# Tuning a nanobody against a bacterial nucleotidyltransferase domain-containing protein

Target sequence: MAHGIQPGDIRYIINTLAKFPEVEKASIFGSRALGNFKKGSDIDLALHGDKVNFTTIAHVKDLLQEDSPMPYLFDVVDYTHCQSEELKNHIDQFGQTIYTK

Starting nanobody, numbered sequentially along the chain: EVQLQASGGGLVQAGGSLRLSCAASGRTEDLLPMAWFRQAPGKEREFVTAISLIVGTTSYTDSVKGRFTISRDNAKNTVYLEMNSLKPEDTAVYYCATTEGFDWDRLGDPNFYEYWGQGTQVTVSS

A model of the two together, with the target as the first chain:
């Protein structure tokens, strides 16, 4: 597996995202998308959607990290409202789309 | 290892219907998309449709929208393709394909898929 995430954990992430109608698309980016991760690396998750907001981001992170059996730390970002062109370009170029509504 | 068995092909007159099945066996719990491709004689394999095995989201190539429906039965590890209003240009060998990868932007790329069925022939006569 290129990203090192267990198969059942991928399913859990996707099922969690499906609970948020404002989330139109989600991508894994960062070291796990590039294949140079370490076992303990965060999962970097970009959420896309015009109605994604701070509450969406906080709730998704809480469900995936605090309220789940998964062992990962998650870094969840709002792609649509992100001010960093560098981060957006990285996600556009190297992100792997794991979910679309 | 994953094995895919495509079945349900046959000879049908234009306007007719067929139902294809793709049964997956082996280590199937890691699989995320299931796709159908088709290949007519002398042509390259082309994307027809795909479904997420997790959330059921579907994607279709334009030429089959409204005529073809992909569905899944996760209890049987099987994906179906209902083909209605068939045309002679739908004549092809139909292949199912899957992978552990999850990149919805690459659904139409045959190189994205790790596992392929042997195919089932669909022939639509005028």
């Amino acid at each position: 597996m290129a990203h090192g995430i267990q198969p059942g954990d991928i399913r859990y992430i996707i099922n969690t995202l499906a609970k948020f109608p404002e989330v139109e698309k989600a991508s894994i980016f960062g070291s796990r998308a590039l294949g140079n991760f370490k076992k303990g690396s965060d999962i970097d998750l970009a959420l896309h959607g015009d109605k994604v907001n701070f509450t969406t981001i906080a709730h998704v992170k809480d469900l995936l990290q605090e309220d789940s059996p998964m062992p990962y730390l998650f870094d969840v970002v709002d792609y649509t409202h992100c001010q960093s062109e560098e981060l957006k370009n990285h996600i556009d170029q190297f992100g792997q789309t794991i979910y679309t509504k | 290892e994953v094995q895919l068995q495509a079945s349900g092909g046959g000879l049908v007159q234009a306007g007719g219907s067929l139902r294809l099945s793709c049964a997956a066996s082996g280590r199937t719990e890691d699989l995320l998309p299931m796709a159908w491709f088709r290949q007519a004689p002398g042509k390259e394999r082309e994307f027809v449709t795909a479904i997420s095995l997790i959330v059921g989201t579907t994607s279709y190539t334009d030429s089959v929208k409204g005529r073809f429906t992909i569905s899944r039965d996760n209890a049987k590890n099987t994906v179906y393709l209902e083909m209605n209003s068939l045309k002679p240009e739908d004549t092809a060998v139909y292949y199912c394909a899957t992978t552990e990868g999850f990149d919805w932007d690459r659904l139409g790329d045959p190189n994205f898929y790790e596992y392929w069925g042997q195919g089932t022939q669909v022939t639509v006569s005028s």

All structures and effects on binding described here are computed predictions, not measurements.

## CDR3 and CDR2

Problem 1. Nanobody L53 has no steady target contact, while F102 rests against target H3, I10, I28 and I98. What do L53K and F102M do together?

Solution. The variant ranks far lower, so the starting design remains the parent sequence. No reliable binding pose emerges. Flexible methionine may fit the largely hydrophobic patch poorly, or lysine may disturb CDR2, but this step cannot separate the two.

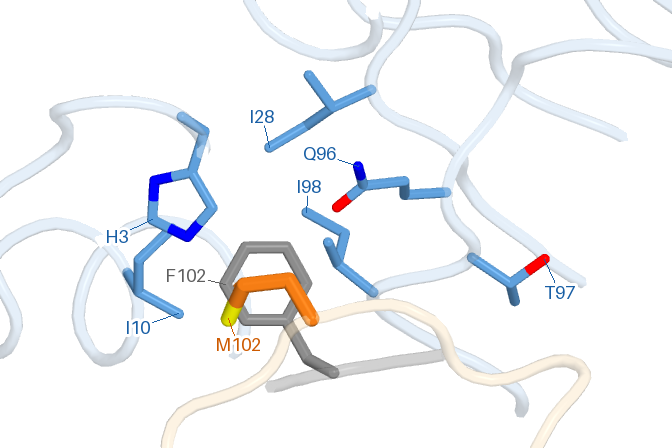
F102M, laid onto the earlier design's pose, with the old side chain gray, the new one orange and target H3, I10, I28, Q96, T97 and I98 blue. Throughout, dashed lines are the polar contacts of just the one model drawn; a bond that most other predictions lack is treated as absent in the text.

Problem 2. F102I replaces the same ring, and Y113F changes a residue with no steady target contact. How does this pair fare?

Solution. Predicted binding is much stronger, and both mutations enter the parent sequence. I102 lies against target I98, while F113 makes no lasting contact. The contacts alone do not explain the gain. Compact, β-branched isoleucine may help CDR3 settle, although neither mutation is tested alone.

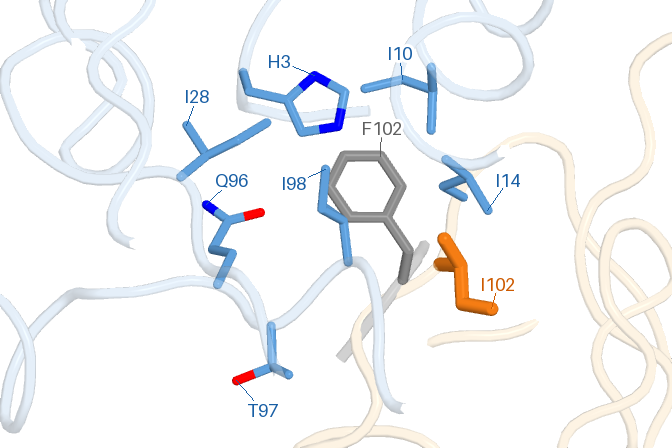
F102I among target H3, I10, I14, I28, Q96, T97 and I98.

Problem 3. In CDR2, S52 does not consistently reach the target. What follows from S52Q?

Solution. Predicted affinity increases, and S52Q is carried forward. Q52 only grazes target I14. Elsewhere, I102 trades target I98 for H3 and Q96, D30 loses a salt bridge to target R11, and W104 leaves target Y99. With so little direct contact, the benefit may come from a shift in how the loops sit.

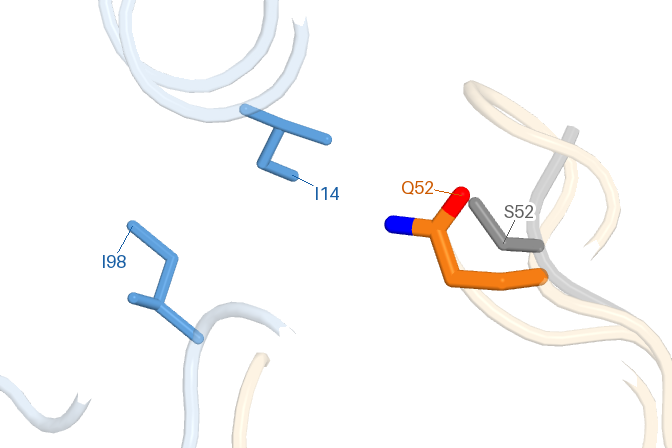
S52Q with target I14 and I98.

## The loops facing the target helix

Problem 4. L32 in CDR1 touches target I10, and V55 in CDR2 touches target I14 and Y99. What is the effect of L32I with V55T?

Solution. The modelled interaction gets weaker, and the pair is dropped. I32 and Q52 gain packing against target I14, and I102 regains target I98. However, T55 only skims valine's partners, and T57 loses target K101. A hydroxyl in place of a methyl may suit this nonpolar spot poorly, though L32I could also contribute.

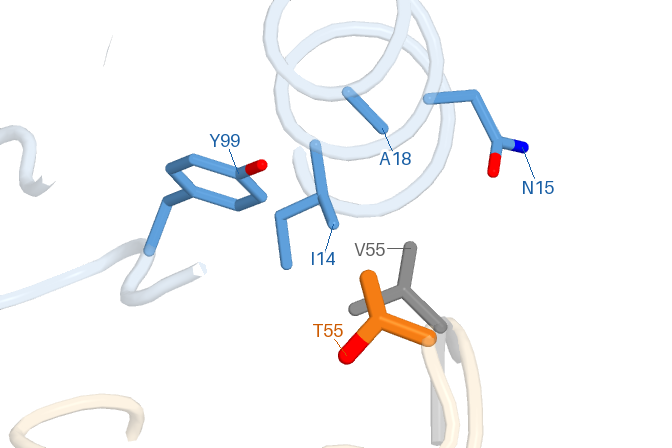
V55T beside target I14, N15, A18 and Y99.

Problem 5. L32F puts an aromatic ring where leucine meets target I10. How does it compare?

Solution. The mutation is predicted to be roughly neutral, so the parent sequence keeps L32. F32 touches target P7 as well as I10, and I102 moves from target Q96 to I98. The site seems to have room for a ring without rewarding it in this setting.

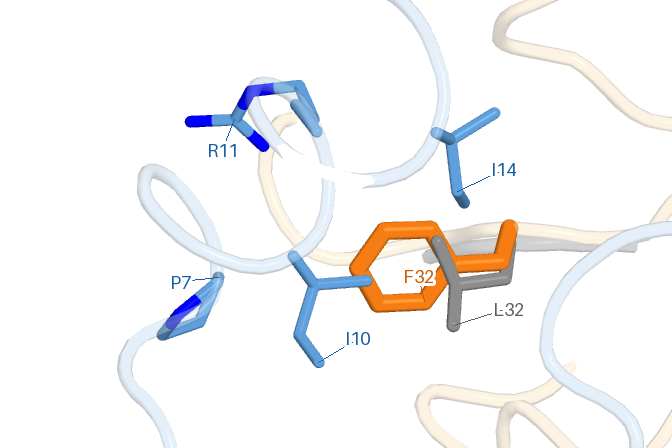
L32F with target P7, I10, R11 and I14.

## The target strand and the neighbouring helix

Problem 6. I102 contacts target H3, I10 and Q96. D103 also touches target Q96 and hydrogen-bonds to the backbone of target T97. What happens with I102L and D103L?

Solution. Predicted affinity decreases sharply, and neither mutation is kept. The nanobody cannot be placed with confidence. Leucine's side chain cannot hydrogen-bond, so D103L may loosen an attachment to the strand, on top of any cost from I102L.

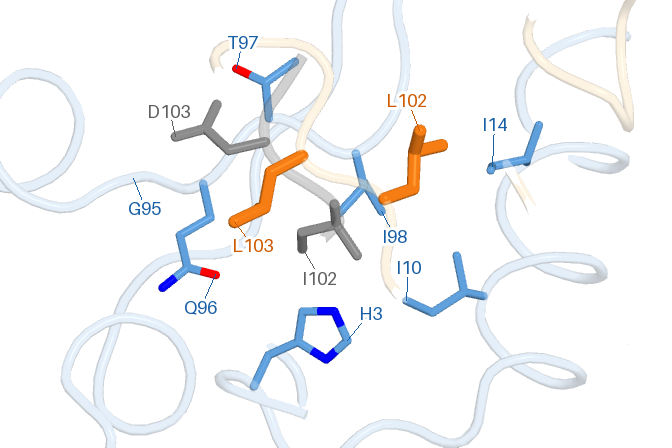
I102L and D103L among target H3, I10, I14, G95, Q96, T97 and I98.

Problem 7. V55 sits against target I14 and Y99, while D105 forms a salt bridge with target K25 and a hydrogen bond with target T97. Where does V55L with D105Q rank?

Solution. It ranks far below the parent sequence. L55 additionally reaches target A18, and Q105 keeps the hydrogen bond but lacks the charge for a salt bridge. T57 loses its hold on target T100 and K101. Either the missing charge or displacement of CDR2 by the larger leucine could be responsible.

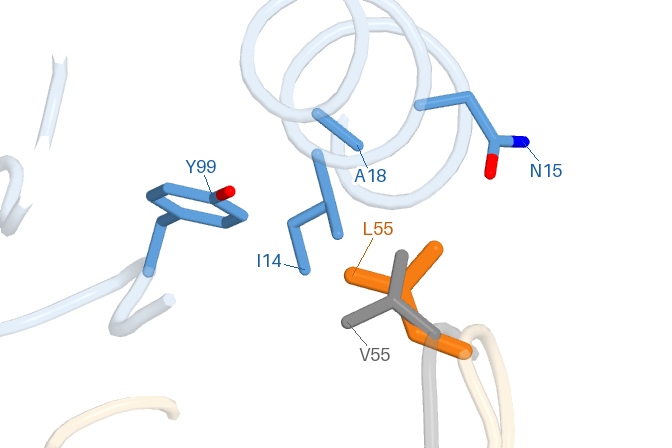
V55L near target I14, N15, A18 and Y99.

Problem 8. I102F restores the ring at the position touching target H3, I10 and Q96, and D103P replaces the aspartate contacting target Q96 and T97. What results?

Solution. The pair is predicted to be strongly deleterious and is discarded. No dependable pose is found. Proline restricts the backbone and has no amide hydrogen, which may spoil pairing with the target strand. Reverting position 102 may add to the cost.

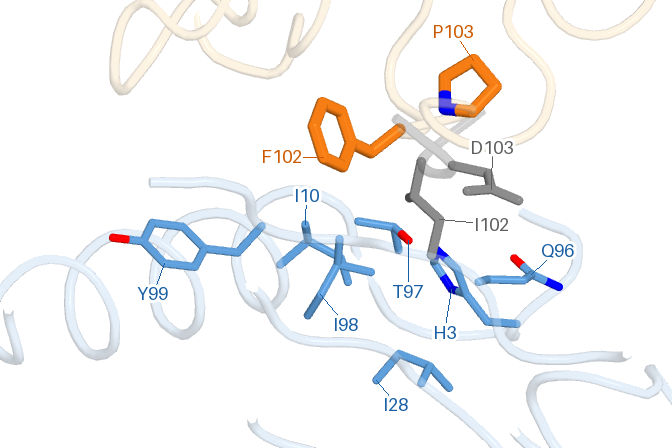
I102F and D103P with target H3, I10, I28, Q96, T97, I98 and Y99.

Problem 9. I54 in CDR2 leans on R11 and I14 of the target helix. What does I54W do?

Solution. Predicted binding is much weaker, so I54 stays. Tryptophan retains target R11 but loses I14, while I102 picks up target I98. The broad, flat ring probably cannot fit against the helix as isoleucine does: a bigger hydrophobic side chain need not pack better.

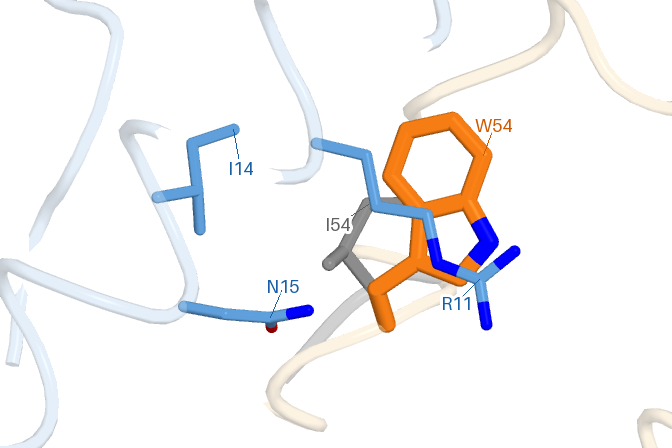
I54W beside target R11, I14 and N15.

Problem 10. D103 touches target Q96 and bonds to the backbone of target T97. How does removing its side chain with D103G affect the design?

Solution. The design ranks lower, and D103 is retained. Glycine makes a backbone-to-backbone hydrogen bond with target T97 but no longer touches Q96. D105 loses its own bond to target T97, although D30 regains its salt bridge to target R11. Glycine's flexibility may leave CDR3 less well organised.

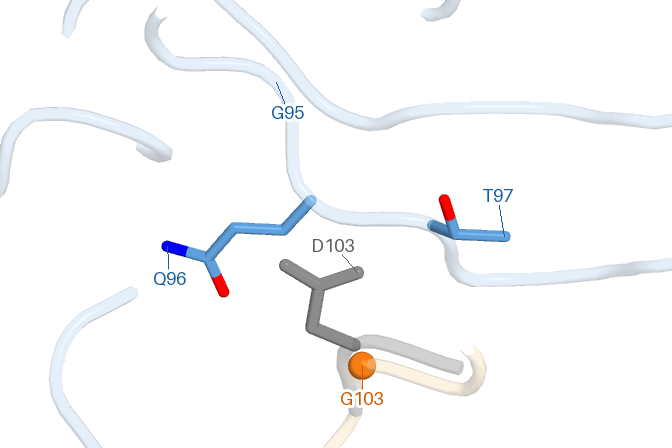
D103G with target G95, Q96 and T97.

Problem 11. Nanobody E100 has no stable target contact, whereas D105 engages target K25 and T97. What comes of E100L with D105F?

Solution. The modelled interaction gets far weaker, leaving the parent sequence unchanged. There is no trustworthy pose to inspect. Phenylalanine cannot reproduce aspartate's polar bonds, which is a plausible cause, but E100L might also alter the shape of CDR3.

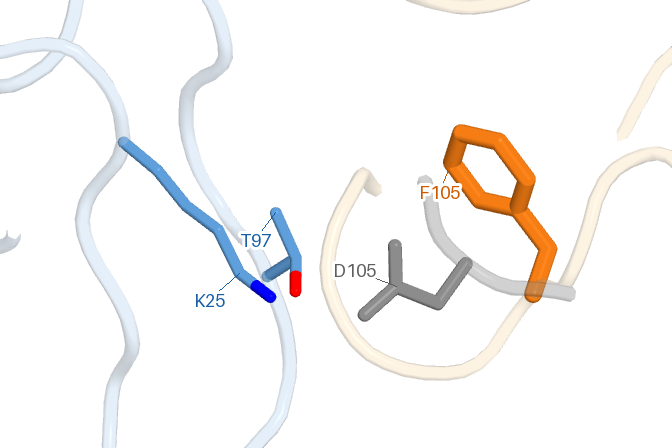
D105F, laid onto the earlier design's pose, with target K25 and T97.

Problem 12. T57 hydrogen-bonds to the backbone of target T100 and touches target T100 and K101. D103 contacts target Q96 and T97. How do T57S and D103E fare?

Solution. Together they rank far lower and are not kept. The binding pose is uncertain. Both mutations preserve the functional group, but serine lacks a methyl and glutamate is one carbon longer, so exact size may matter at one or both sites.

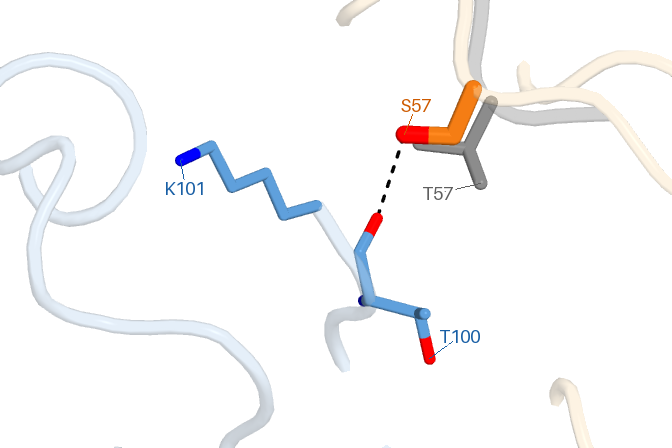
T57S next to target T100 and K101.

Problem 13. I54 contacts target R11 and I14, and V55 contacts target I14 and Y99. What is the outcome of I54Q with V55L?

Solution. Predicted affinity decreases greatly, and the pair is set aside. Both positions keep their partners, and Q54 adds hydrogen bonds to target N15 and the R11 backbone. Yet L32 loses target I10, and T57 loses target T100. That T57 contact disappears in both variants containing V55L, suggesting that leucine shifts CDR2.

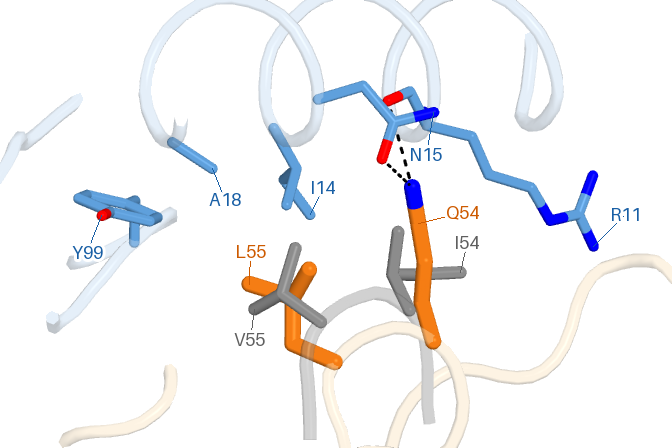
V55L and I54Q with target R11, I14, N15, A18 and Y99.

Problem 14. I54E places a negative charge where isoleucine meets target R11 and I14. How does predicted binding respond?

Solution. Predicted binding is weaker, so the parent sequence stands. E54 keeps both contacts and adds packing and a hydrogen bond with target N15, but forms no salt bridge with R11. The new bond probably does not repay the cost of stripping water from a carboxylate.

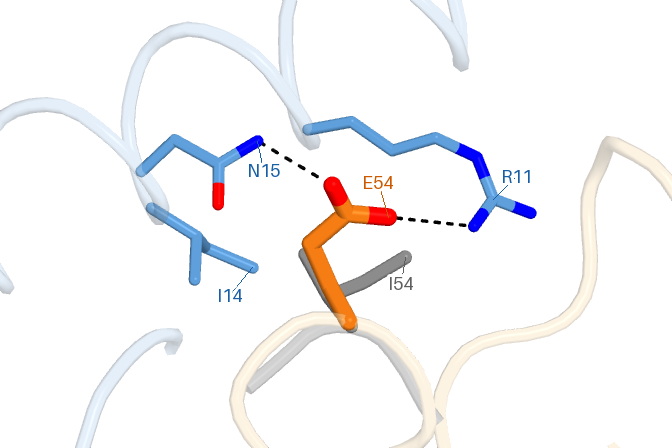
I54E near target R11, I14 and N15.

Problem 15. D103 contacts target Q96 and T97, and D105 contacts target K25 and T97. What do D103Q and D105Y bring?

Solution. This step is predicted to be highly deleterious, and both aspartates stay. No convincing complex is modelled. Longer, uncharged side chains may be unable to reproduce the close polar contacts along the strand, though their separate effects are unknown.

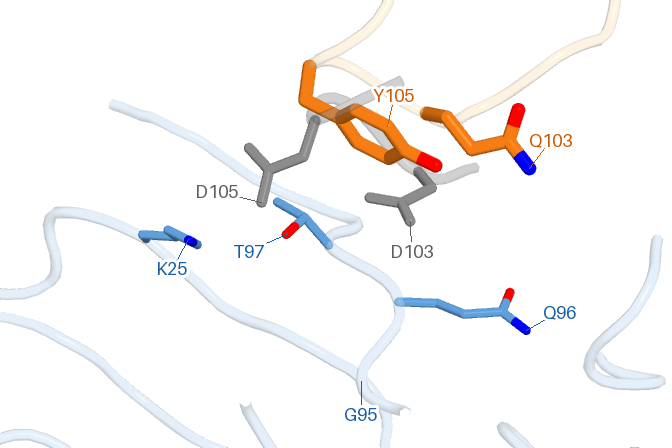
D103Q and D105Y with target K25, G95, Q96 and T97.

## CDR1 and CDR3

Problem 16. D30 in CDR1 rests on target P7, while D105 bonds to target K25 and T97. What happens with D30V and D105S?

Solution. The variant ranks much lower and is dropped. V30 still touches target P7, but S105 lacks the salt bridge and only brushes target T97. This points toward position 105, although losing the charge at position 30 may also matter.

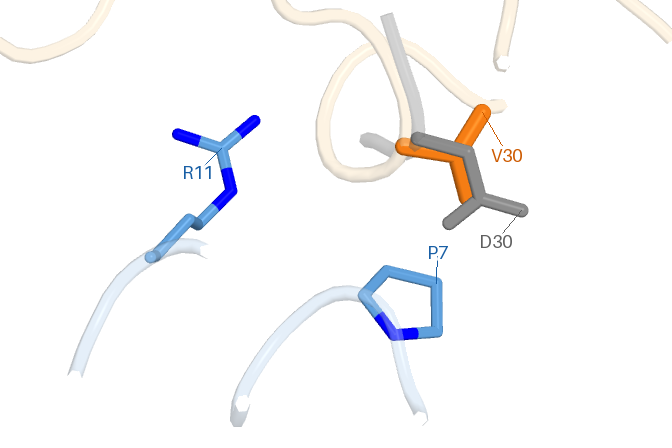
D30V beside target P7 and R11.

Problem 17. I102 touches target H3, I10 and Q96. What does I102L do by itself?

Solution. The modelled interaction gets weaker, so isoleucine remains. L102 keeps target H3 and I10 and exchanges Q96 for I98, while L32 gains target I14. These contacts offer no clear explanation. As the two side chains are isomers, the position of the branch probably matters more than bulk.

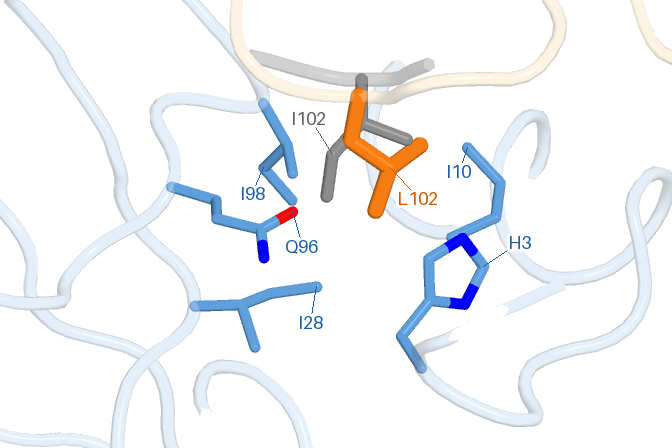
I102L among target H3, I10, I28, Q96 and I98.

Problem 18. L32 touches target I10, while P33 in CDR1 and L107 in CDR3 have no steady target contacts. How do L32F, P33F and L107I fare together?

Solution. Predicted affinity increases, and all three mutations are kept. F32 spreads across target P7, I10, R11 and I14, while F33 and I107 make no lasting contact. D30 recovers its salt bridge to target R11, and I102 and W104 both gain target I98, with I102 leaving target Q96. Since L32F alone was about neutral, one or both companions seem necessary. Replacing the adjacent proline may let CDR1 seat the ring more fully.

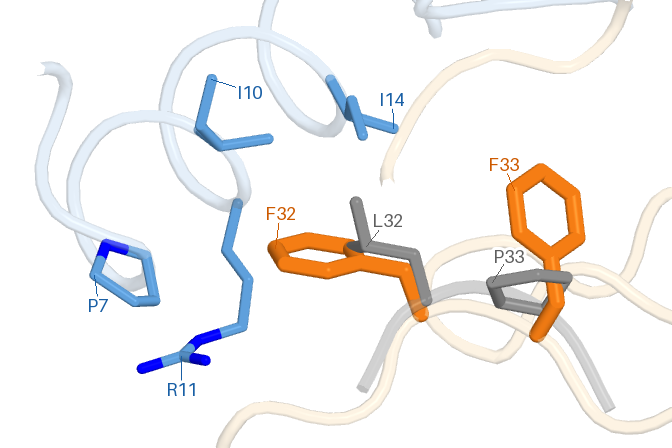
L32F and P33F with target P7, I10, R11 and I14.

## The whole interface

The best design comes from step 18 and carries L32F, P33F, S52Q, F102I, L107I and Y113F. It ranks far higher than the starting nanobody, and its interface is predicted with confidence.

Final sequence: EVQLQASGGGLVQAGGSLRLSCAASGRTEDLFFMAWFRQAPGKEREFVTAIQLIVGTTSYTDSVKGRFTISRDNAKNTVYLEMNSLKPEDTAVYYCATTEGIDWDRIGDPNFFEYWGQGTQVTVSS

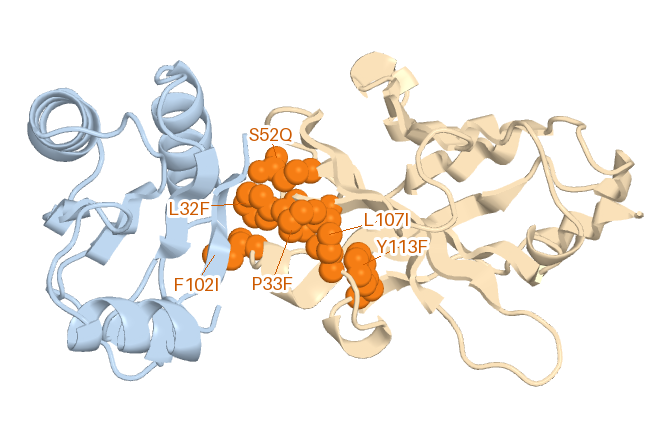
The final complex, with the target pale blue, the nanobody pale orange and the side chains that differ from the start as orange spheres.

On the target helix, the predictions favor closely fitted hydrophobic side chains. Nanobody F32, in the company of F33 and I107, covers target P7, I10, R11 and I14, while I54 and V55 gather around target I14. E29 and D30 add a backbone hydrogen bond and a salt bridge, respectively, to target R11. At position 102, facing target H3, I10 and I98, β-branched isoleucine is preferred over leucine and probably over phenylalanine.

Along the target strand, the predictions favor short polar side chains and backbone pairing. T57 bonds to target T100, while D103, D105 and the backbone of W104 bond to target T97. D105 also pairs with target K25 in some models, though not in the final one.

The predictions argue against tryptophan or glutamate at position 54, leucine at 102 and glycine at 103. Every variant that replaces V55, T57 or D105 also ranks lower, always alongside a second mutation, so keeping these residues is the cautious choice. Extra hydrogen bonds to the helix do not appear to make up for a poorer hydrophobic fit.